# Mutating a nanobody against a gamma-butyrobetaine hydroxylase-like domain

The surface this nanobody covers is made mostly of beta strands and their adjoining loops. One strand offers an exposed backbone edge with hydrophobic side chains beside it, while a neighboring patch mixes aromatic rings with acidic and basic groups. The target is a gamma-butyrobetaine hydroxylase-like N-terminal domain-containing protein from Hyphomicrobiales.

Target sequence: MGLQPQSTVDGPLFDANDAPEEIVVARGGRDFRMSWTDGSKAETGAEQLRLRCRCAWCTRARADGEFPNAFEDVAIVAIEPFGAHAAHIRFSDGHDRGIFPWTYLRGIATGAAEAAVRPRG

Starting nanobody, a VHH of 116 residues: QVQLQESGGGLVQAGGSLRLSCAASGNVNSGWSFGWYRQAPGKEREFVAGIYKTLTIYADSVKGRFTISRDNAKNTVYLQMNSLKPEDTAVYYCAAKAPYEIDPYWGQGTQVTVSS

The predicted pose of the binder on its target:
Amino acid sequence: MGLQPQSTVDGPLFDANDAPEEIVVARGGRDFRMSWTDGSKAETGAEQLRLRCRCAWCTRARADGEFPNAFEDVAIVAIEPFGAHAAHIRFSDGHDRGIFPWTYLRGIATGAAEAAVRPRG
Amino acid sequence: QVQLQESGGGLVQAGGSLRLSCAASGNVNSGWSFGWYRQAPGKEREFVAGIYKTLTIYADSVKGRFTISRDNAKNTVYLQMNSLKPEDTAVYYCAAKAPYEIDPYWGQGTQVTVSS
């Protein structure tokens, strides 16, 4: 009986493998760079991550029209895995509720979420 | 209940190397993540490196000079520190975090002093 390949048929395991192999936090925490095993790379800034936080408080602030359109000088002060599928990111403005799935982080860094940075005026 | 014990700190000349170890005891497994932080006198604690399974995370000030690694069988995380500079002088802290937890456990720290 030969070994069966570990396939993507079970869904979530393949999404967990979207985690990068390496992250570099640059410029005192203001930049965030990711590298994957296939050689692909992506980069974004701490402000771009902060602007796109989807925690309950940020979601409510957007719904109430009170979410800022900029976070000047914000930096990543801690980044830690949160289970297999996400990163917990803490910011220099004291915001510590940021849970970012790896797939979402990749989307931010590749520009898939650029609309979220537009001014809300 | 988790306890972390750092070791390997000391005095070294600029350009030298040190290897820090963080031995974890208690209910720690491969699903936990580890990190190294450092705090210089008069400064806030800053992130240095992290590891989770095959993912590594580095501050760019140490990327290429420091390497984080983990031995799951020993529940020990290492920080290999090469090409040390005086600005690397700090107390280095190990942190460990269970899956889905917000707050890490911290070690007591180990002093690294790099002389010119």

Every structure and binding effect here is computed rather than measured. Residues are numbered sequentially along each chain, without an antibody numbering scheme. Each variant adds one binder mutation to the parent sequence, meaning the best design so far.

1. Consider Ile57Val, which is predicted to weaken binding greatly. In the parent sequence, this CDR2 isoleucine rests against the target's Ile23 and Ile79. Valine, one carbon shorter, reaches only Ile23. Elsewhere, binder Asp60 loses its hydrogen bond to the backbone of target Arg27, and binder Ile102 leaves target Phe82. The hydrophobic patch may need the longer side chain, and Ile57 stays.

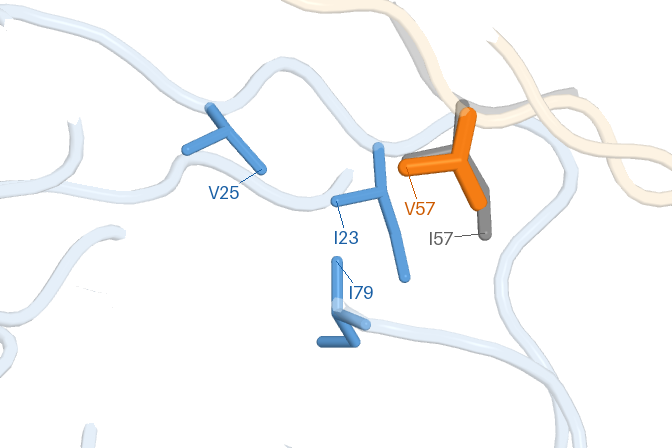
Ile57Val near target Ile23, Val25 and Ile79, with the old side chain in gray, the new one in orange and target residues in blue. These views use one predicted model apiece and draw its polar contacts as dashes; the description keeps to bonds found in a majority of the models.

2. Here is the binder carrying Lys97Arg, which roughly matches the parent sequence in predicted binding. At this CDR3 position, either residue forms a salt bridge with target Glu80 and a hydrogen bond with target His88. Arginine also leans on His88 and avoids lysine's close approach to the positive target Arg90, but without a net benefit, so lysine is kept.

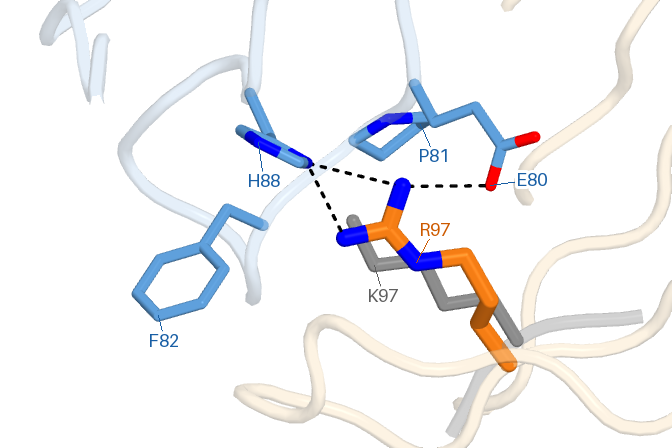
Lys97Arg with target Glu80, Pro81, Phe82 and His88.

3. The Ile57Thr variant's hold on the target is expected to fade sharply. Like valine, threonine touches target Ile23 but misses Ile79, and it brings a hydroxyl into greasy surroundings. Binder Asp60 again loses its bond to target Arg27, though binder Leu55 gains contact with target Glu21. Both shorter residues fare badly, suggesting that reach matters, and the parent sequence stands.

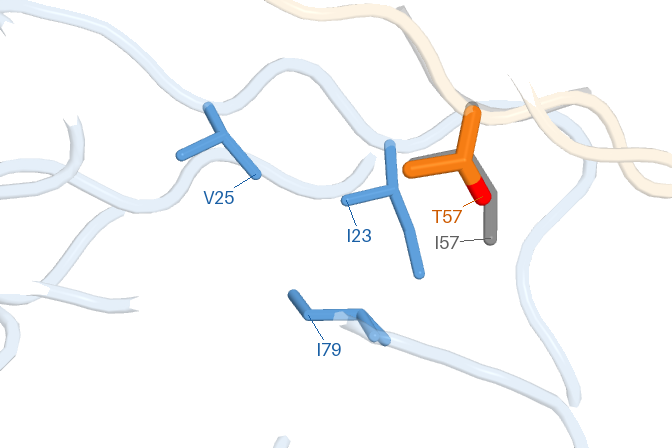
Ile57Thr with target Ile23, Val25 and Ile79.

4. Introduced into the parent sequence, Thr54Ser produces no real change in computed binding. Either side chain only grazes target Glu21 from CDR2, which may be why the methyl group is dispensable. Binder Leu55 picks up contact with that glutamate, while binder Ile102 loses target Phe82. The mutation is not kept.

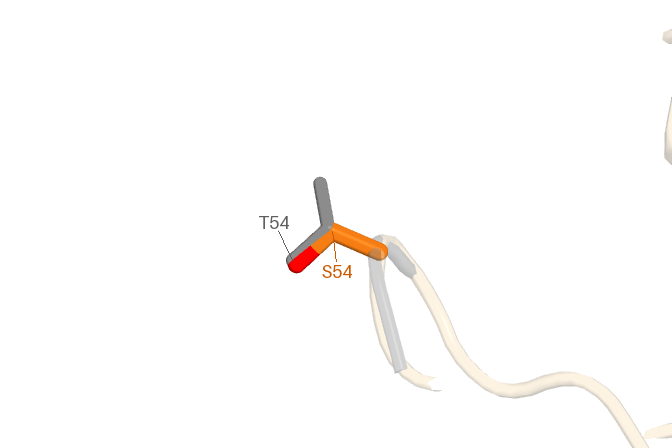
Thr54Ser, with no target residue close enough to be drawn.

5. Consider Pro104Arg, which improves predicted binding. The CDR3 proline hardly reaches target Glu80 and Arg90, whereas arginine lies against both and forms a salt bridge with Glu80. The added packing and charge pairing apparently outweigh the cost of bringing a positive charge near Arg90. This variant becomes the parent sequence.

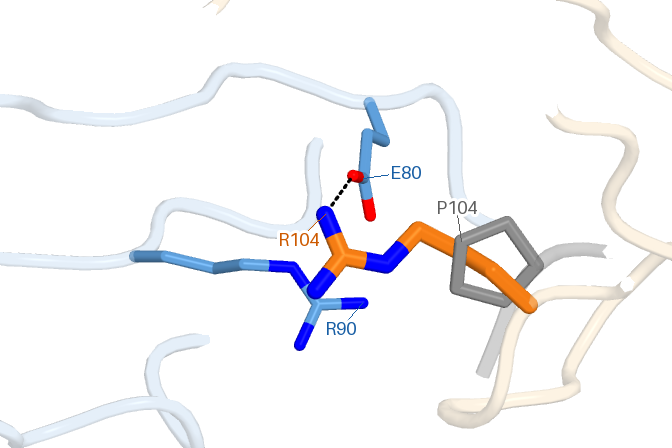
Pro104Arg with target Glu80 and Arg90.

6. The binder carrying Glu101Asp is modelled to bind about as well as the new parent sequence. This CDR3 residue only brushes target Phe82 before and after, so shortening it probably disturbs little. Glu101 remains.

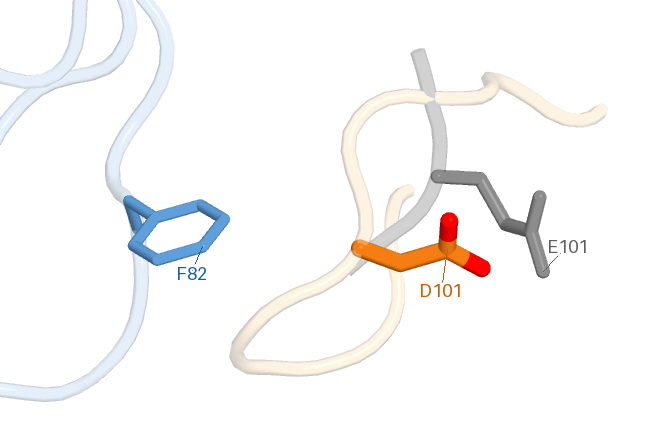
Glu101Asp beside target Phe82.

7. The Pro99Gly variant's engagement with the target is predicted to weaken. Proline in CDR3 makes only glancing contact with target Gly83, while glycine forms a backbone hydrogen bond with it. Binder Lys97 gains a bond to the backbone of target Pro81, but gives up its salt bridge to Glu80 and its hydrogen bond to His88. Binder Tyr52 also loses target Ala84. Proline's rigidity may hold the loop in a useful shape, and it is retained.

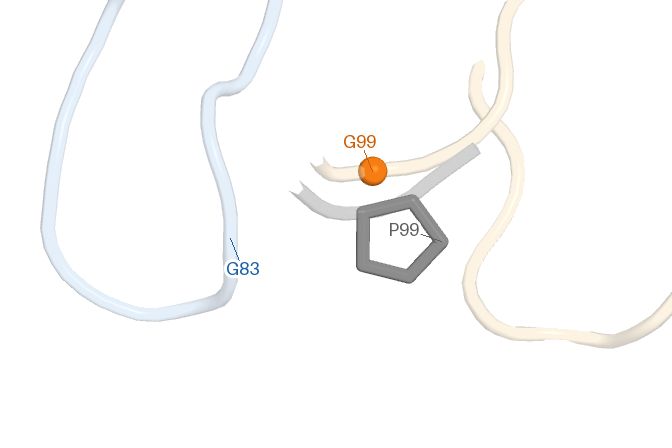
Pro99Gly beside target Gly83.

8. Placed in the parent sequence, Tyr52Phe leaves modelled binding about level. Both rings sit against target Pro81 and Ala84 from CDR2, so the tyrosine hydroxyl appears to add little. The parent sequence is unchanged.

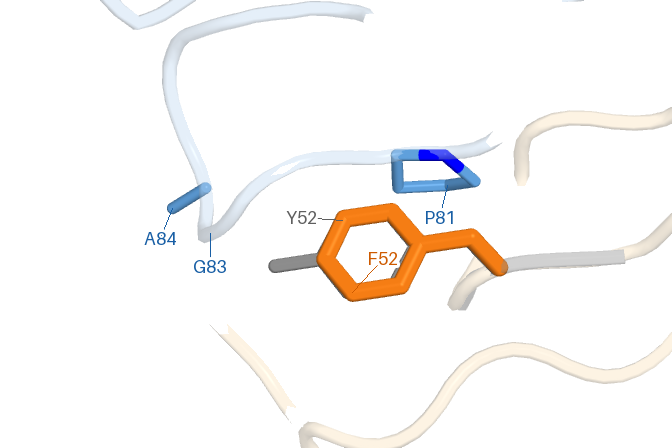
Tyr52Phe with target Pro81, Gly83 and Ala84.

9. Take Ser33Arg, which is expected to make binding much worse. The CDR1 serine touches target Pro81, and arginine keeps that contact while adding a hydrogen bond to its backbone. Binder Asp60 gains contact with target Val24 and a salt bridge to the target's own Arg33, and binder Lys97 no longer sits near target Arg90. However, binder Ile102 loses its packing against target His88 and its backbone hydrogen bond to Arg90. The bulky side chain may shift the binder at CDR3's expense, and serine stays.

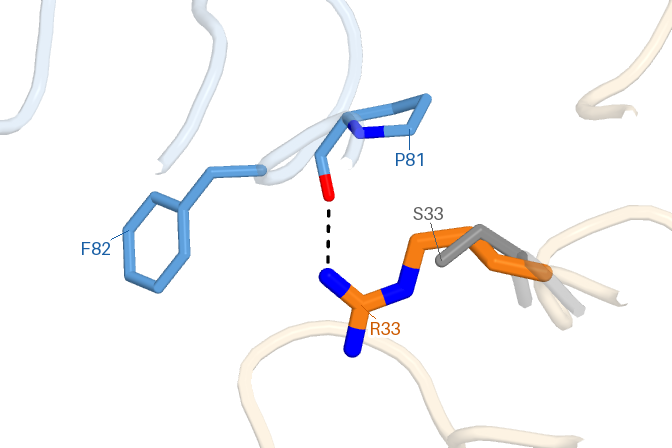
Ser33Arg with target Pro81 and Phe82.

10. Here is the binder carrying Leu55Ile, which falls far below the parent sequence in predicted binding. The CDR2 leucine nestles among target Pro20, Glu22, Ile23 and Trp102. Isoleucine keeps only Trp102 of these and picks up target Ala19, while binder Ile57 gains target Pro81. Since the two side chains are the same size, the position of the branch probably decides the fit. Leucine is kept.

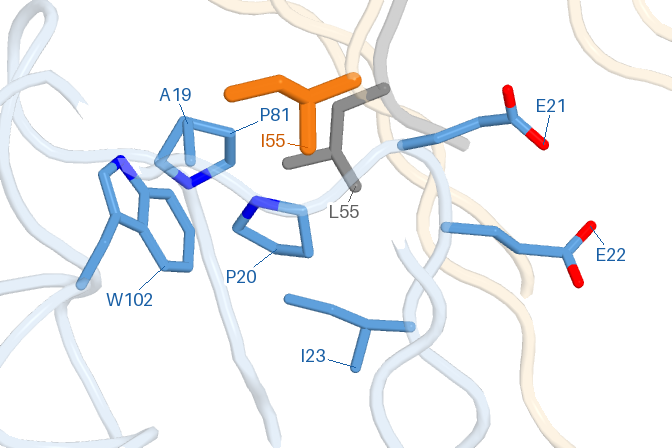
Leu55Ile with target Ala19 through Ile23, Pro81 and Trp102.

11. The Tyr100Trp variant's computed grip on the target loosens. Both aromatic residues lie against target Phe82 and Gly83 from CDR3, so the contacts do not explain the loss. Tyr100 stays.

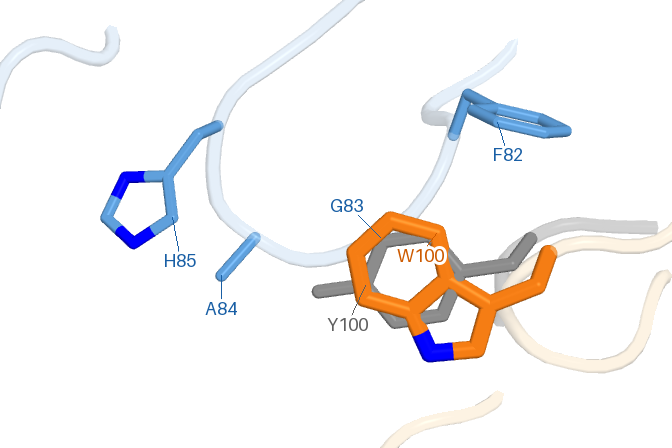
Tyr100Trp with target Phe82, Gly83, Ala84 and His85.

12. Introduced into the parent sequence, Ser33Thr produces a loss in predicted binding. Contact with target Pro81 persists, leaving no obvious cause. Together with the arginine result, this hints that the position has little room for anything larger than serine, which is retained.

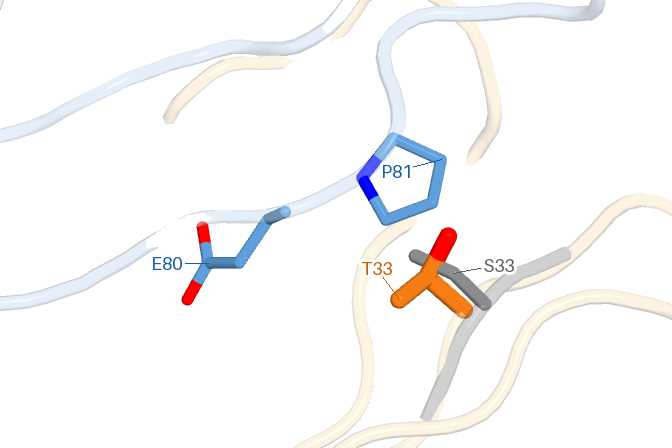
Ser33Thr with target Glu80 and Pro81.

13. Consider Tyr52Leu, which is expected to leave binding much as it is. Leucine holds on to target Pro81 but lets go of Ala84, and binder Ile57 now also touches Pro81. An aromatic ring seems optional here, although the parent sequence keeps its tyrosine.

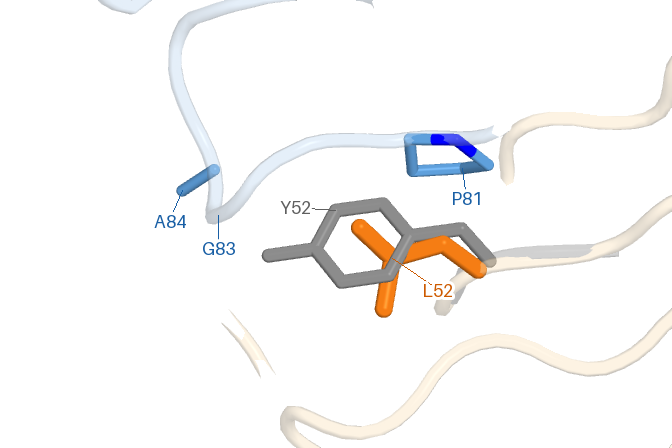
Tyr52Leu with target Pro81, Gly83 and Ala84.

14. The binder carrying Lys97Gly underperforms the parent sequence in modelled binding. Glycine makes no lasting contact with the target, so the salt bridge to Glu80 and the hydrogen bond to His88 disappear. Binder Arg104 also stops resting against target Arg90. These losses seem to outweigh any relief from removing a positive charge near Arg90, and lysine stays.

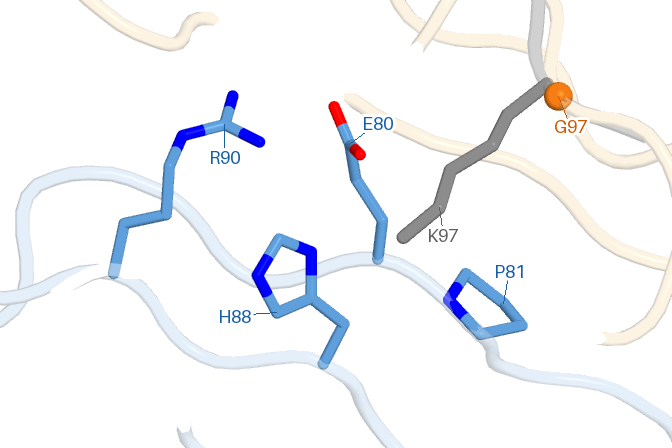
Lys97Gly with target Glu80, Pro81, His88 and Arg90.

15. The Ile102Tyr variant's engagement with the target is predicted to strengthen. In the current parent sequence, this CDR3 isoleucine touches target His88 and hydrogen-bonds through its backbone to target Arg90. Tyrosine preserves both interactions and extends to target Phe82, Arg97 and Ile99, while binder Lys97 gains a bond to the backbone of target Pro81. The broad ring probably covers this partly aromatic patch more fully. This variant becomes the parent sequence.

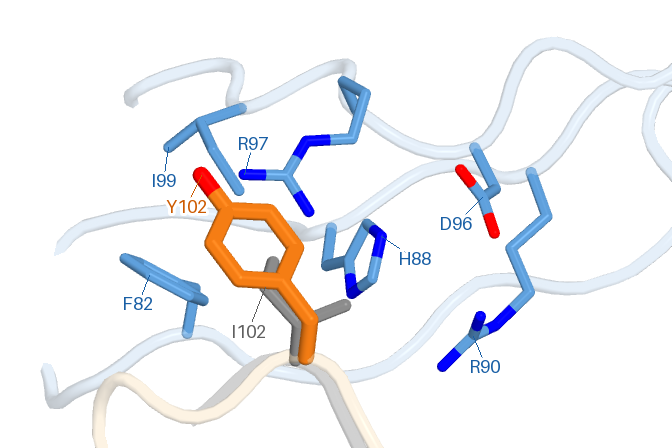
Ile102Tyr with target Phe82, His88, Arg90, Asp96, Arg97 and Ile99.

16. Added to that parent sequence, Tyr58Ile brings no net change in computed binding. This CDR2 position pairs backbone to backbone with target Ile23 and Val25, and those hydrogen bonds survive the swap. Isoleucine also touches target Val24, to no evident advantage, and is not carried forward.

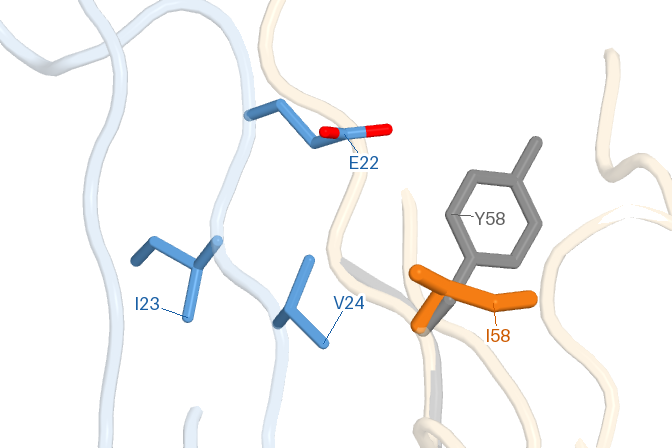
Tyr58Ile with target Glu22, Ile23 and Val24.

17. Consider Thr56Lys, which leaves predicted binding about the same. Either residue makes main-chain hydrogen bonds from CDR2 to target Glu21 and Ile23. Lysine forms no salt bridge with the nearby glutamates, so the backbone appears to do the work. Thr56 remains.

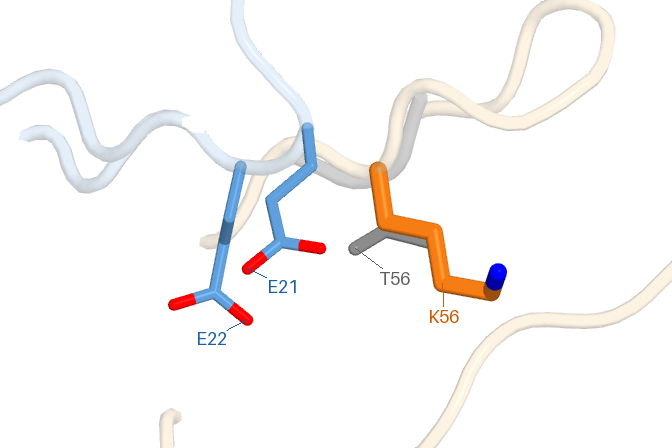
Thr56Lys with target Glu21 and Glu22.

The best design overall carries Pro104Arg and Ile102Tyr, and is predicted to bind far better than the starting nanobody, with a confidently modelled interface.

Final sequence: QVQLQESGGGLVQAGGSLRLSCAASGNVNSGWSFGWYRQAPGKEREFVAGIYKTLTIYADSVKGRFTISRDNAKNTVYLQMNSLKPEDTAVYYCAAKAPYEYDRYWGQGTQVTVSS

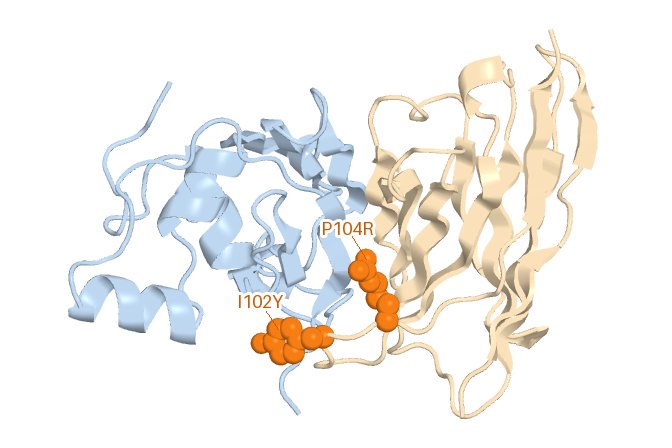
The whole final complex, with the target in pale blue, the binder in pale orange and the side chains from Ile102Tyr and Pro104Arg as orange spheres.

Along the target's exposed strand, from Glu21 to Val25, the predictions favor backbone pairing through binder positions 56, 58 and 60. The side-chain swaps tried at 56 and 58 are tolerated, but their hydrophobic neighbors are more exacting. Binder position 55 does best with leucine, and 57 with an isoleucine that reaches target Ile79.

On the adjoining patch, the predictions favor long, positive side chains around target Glu80: lysine or arginine at binder position 97, and arginine at 104. They prefer tyrosine at binder position 102, spread over target Phe82, His88, Arg97 and Ile99, while binder position 52 accepts tyrosine, phenylalanine or leucine against target Pro81. The binder changes to avoid are shortening Ile57, moving the branch of Leu55, enlarging Ser33 or Tyr100, and replacing Lys97 or Pro99 with glycine.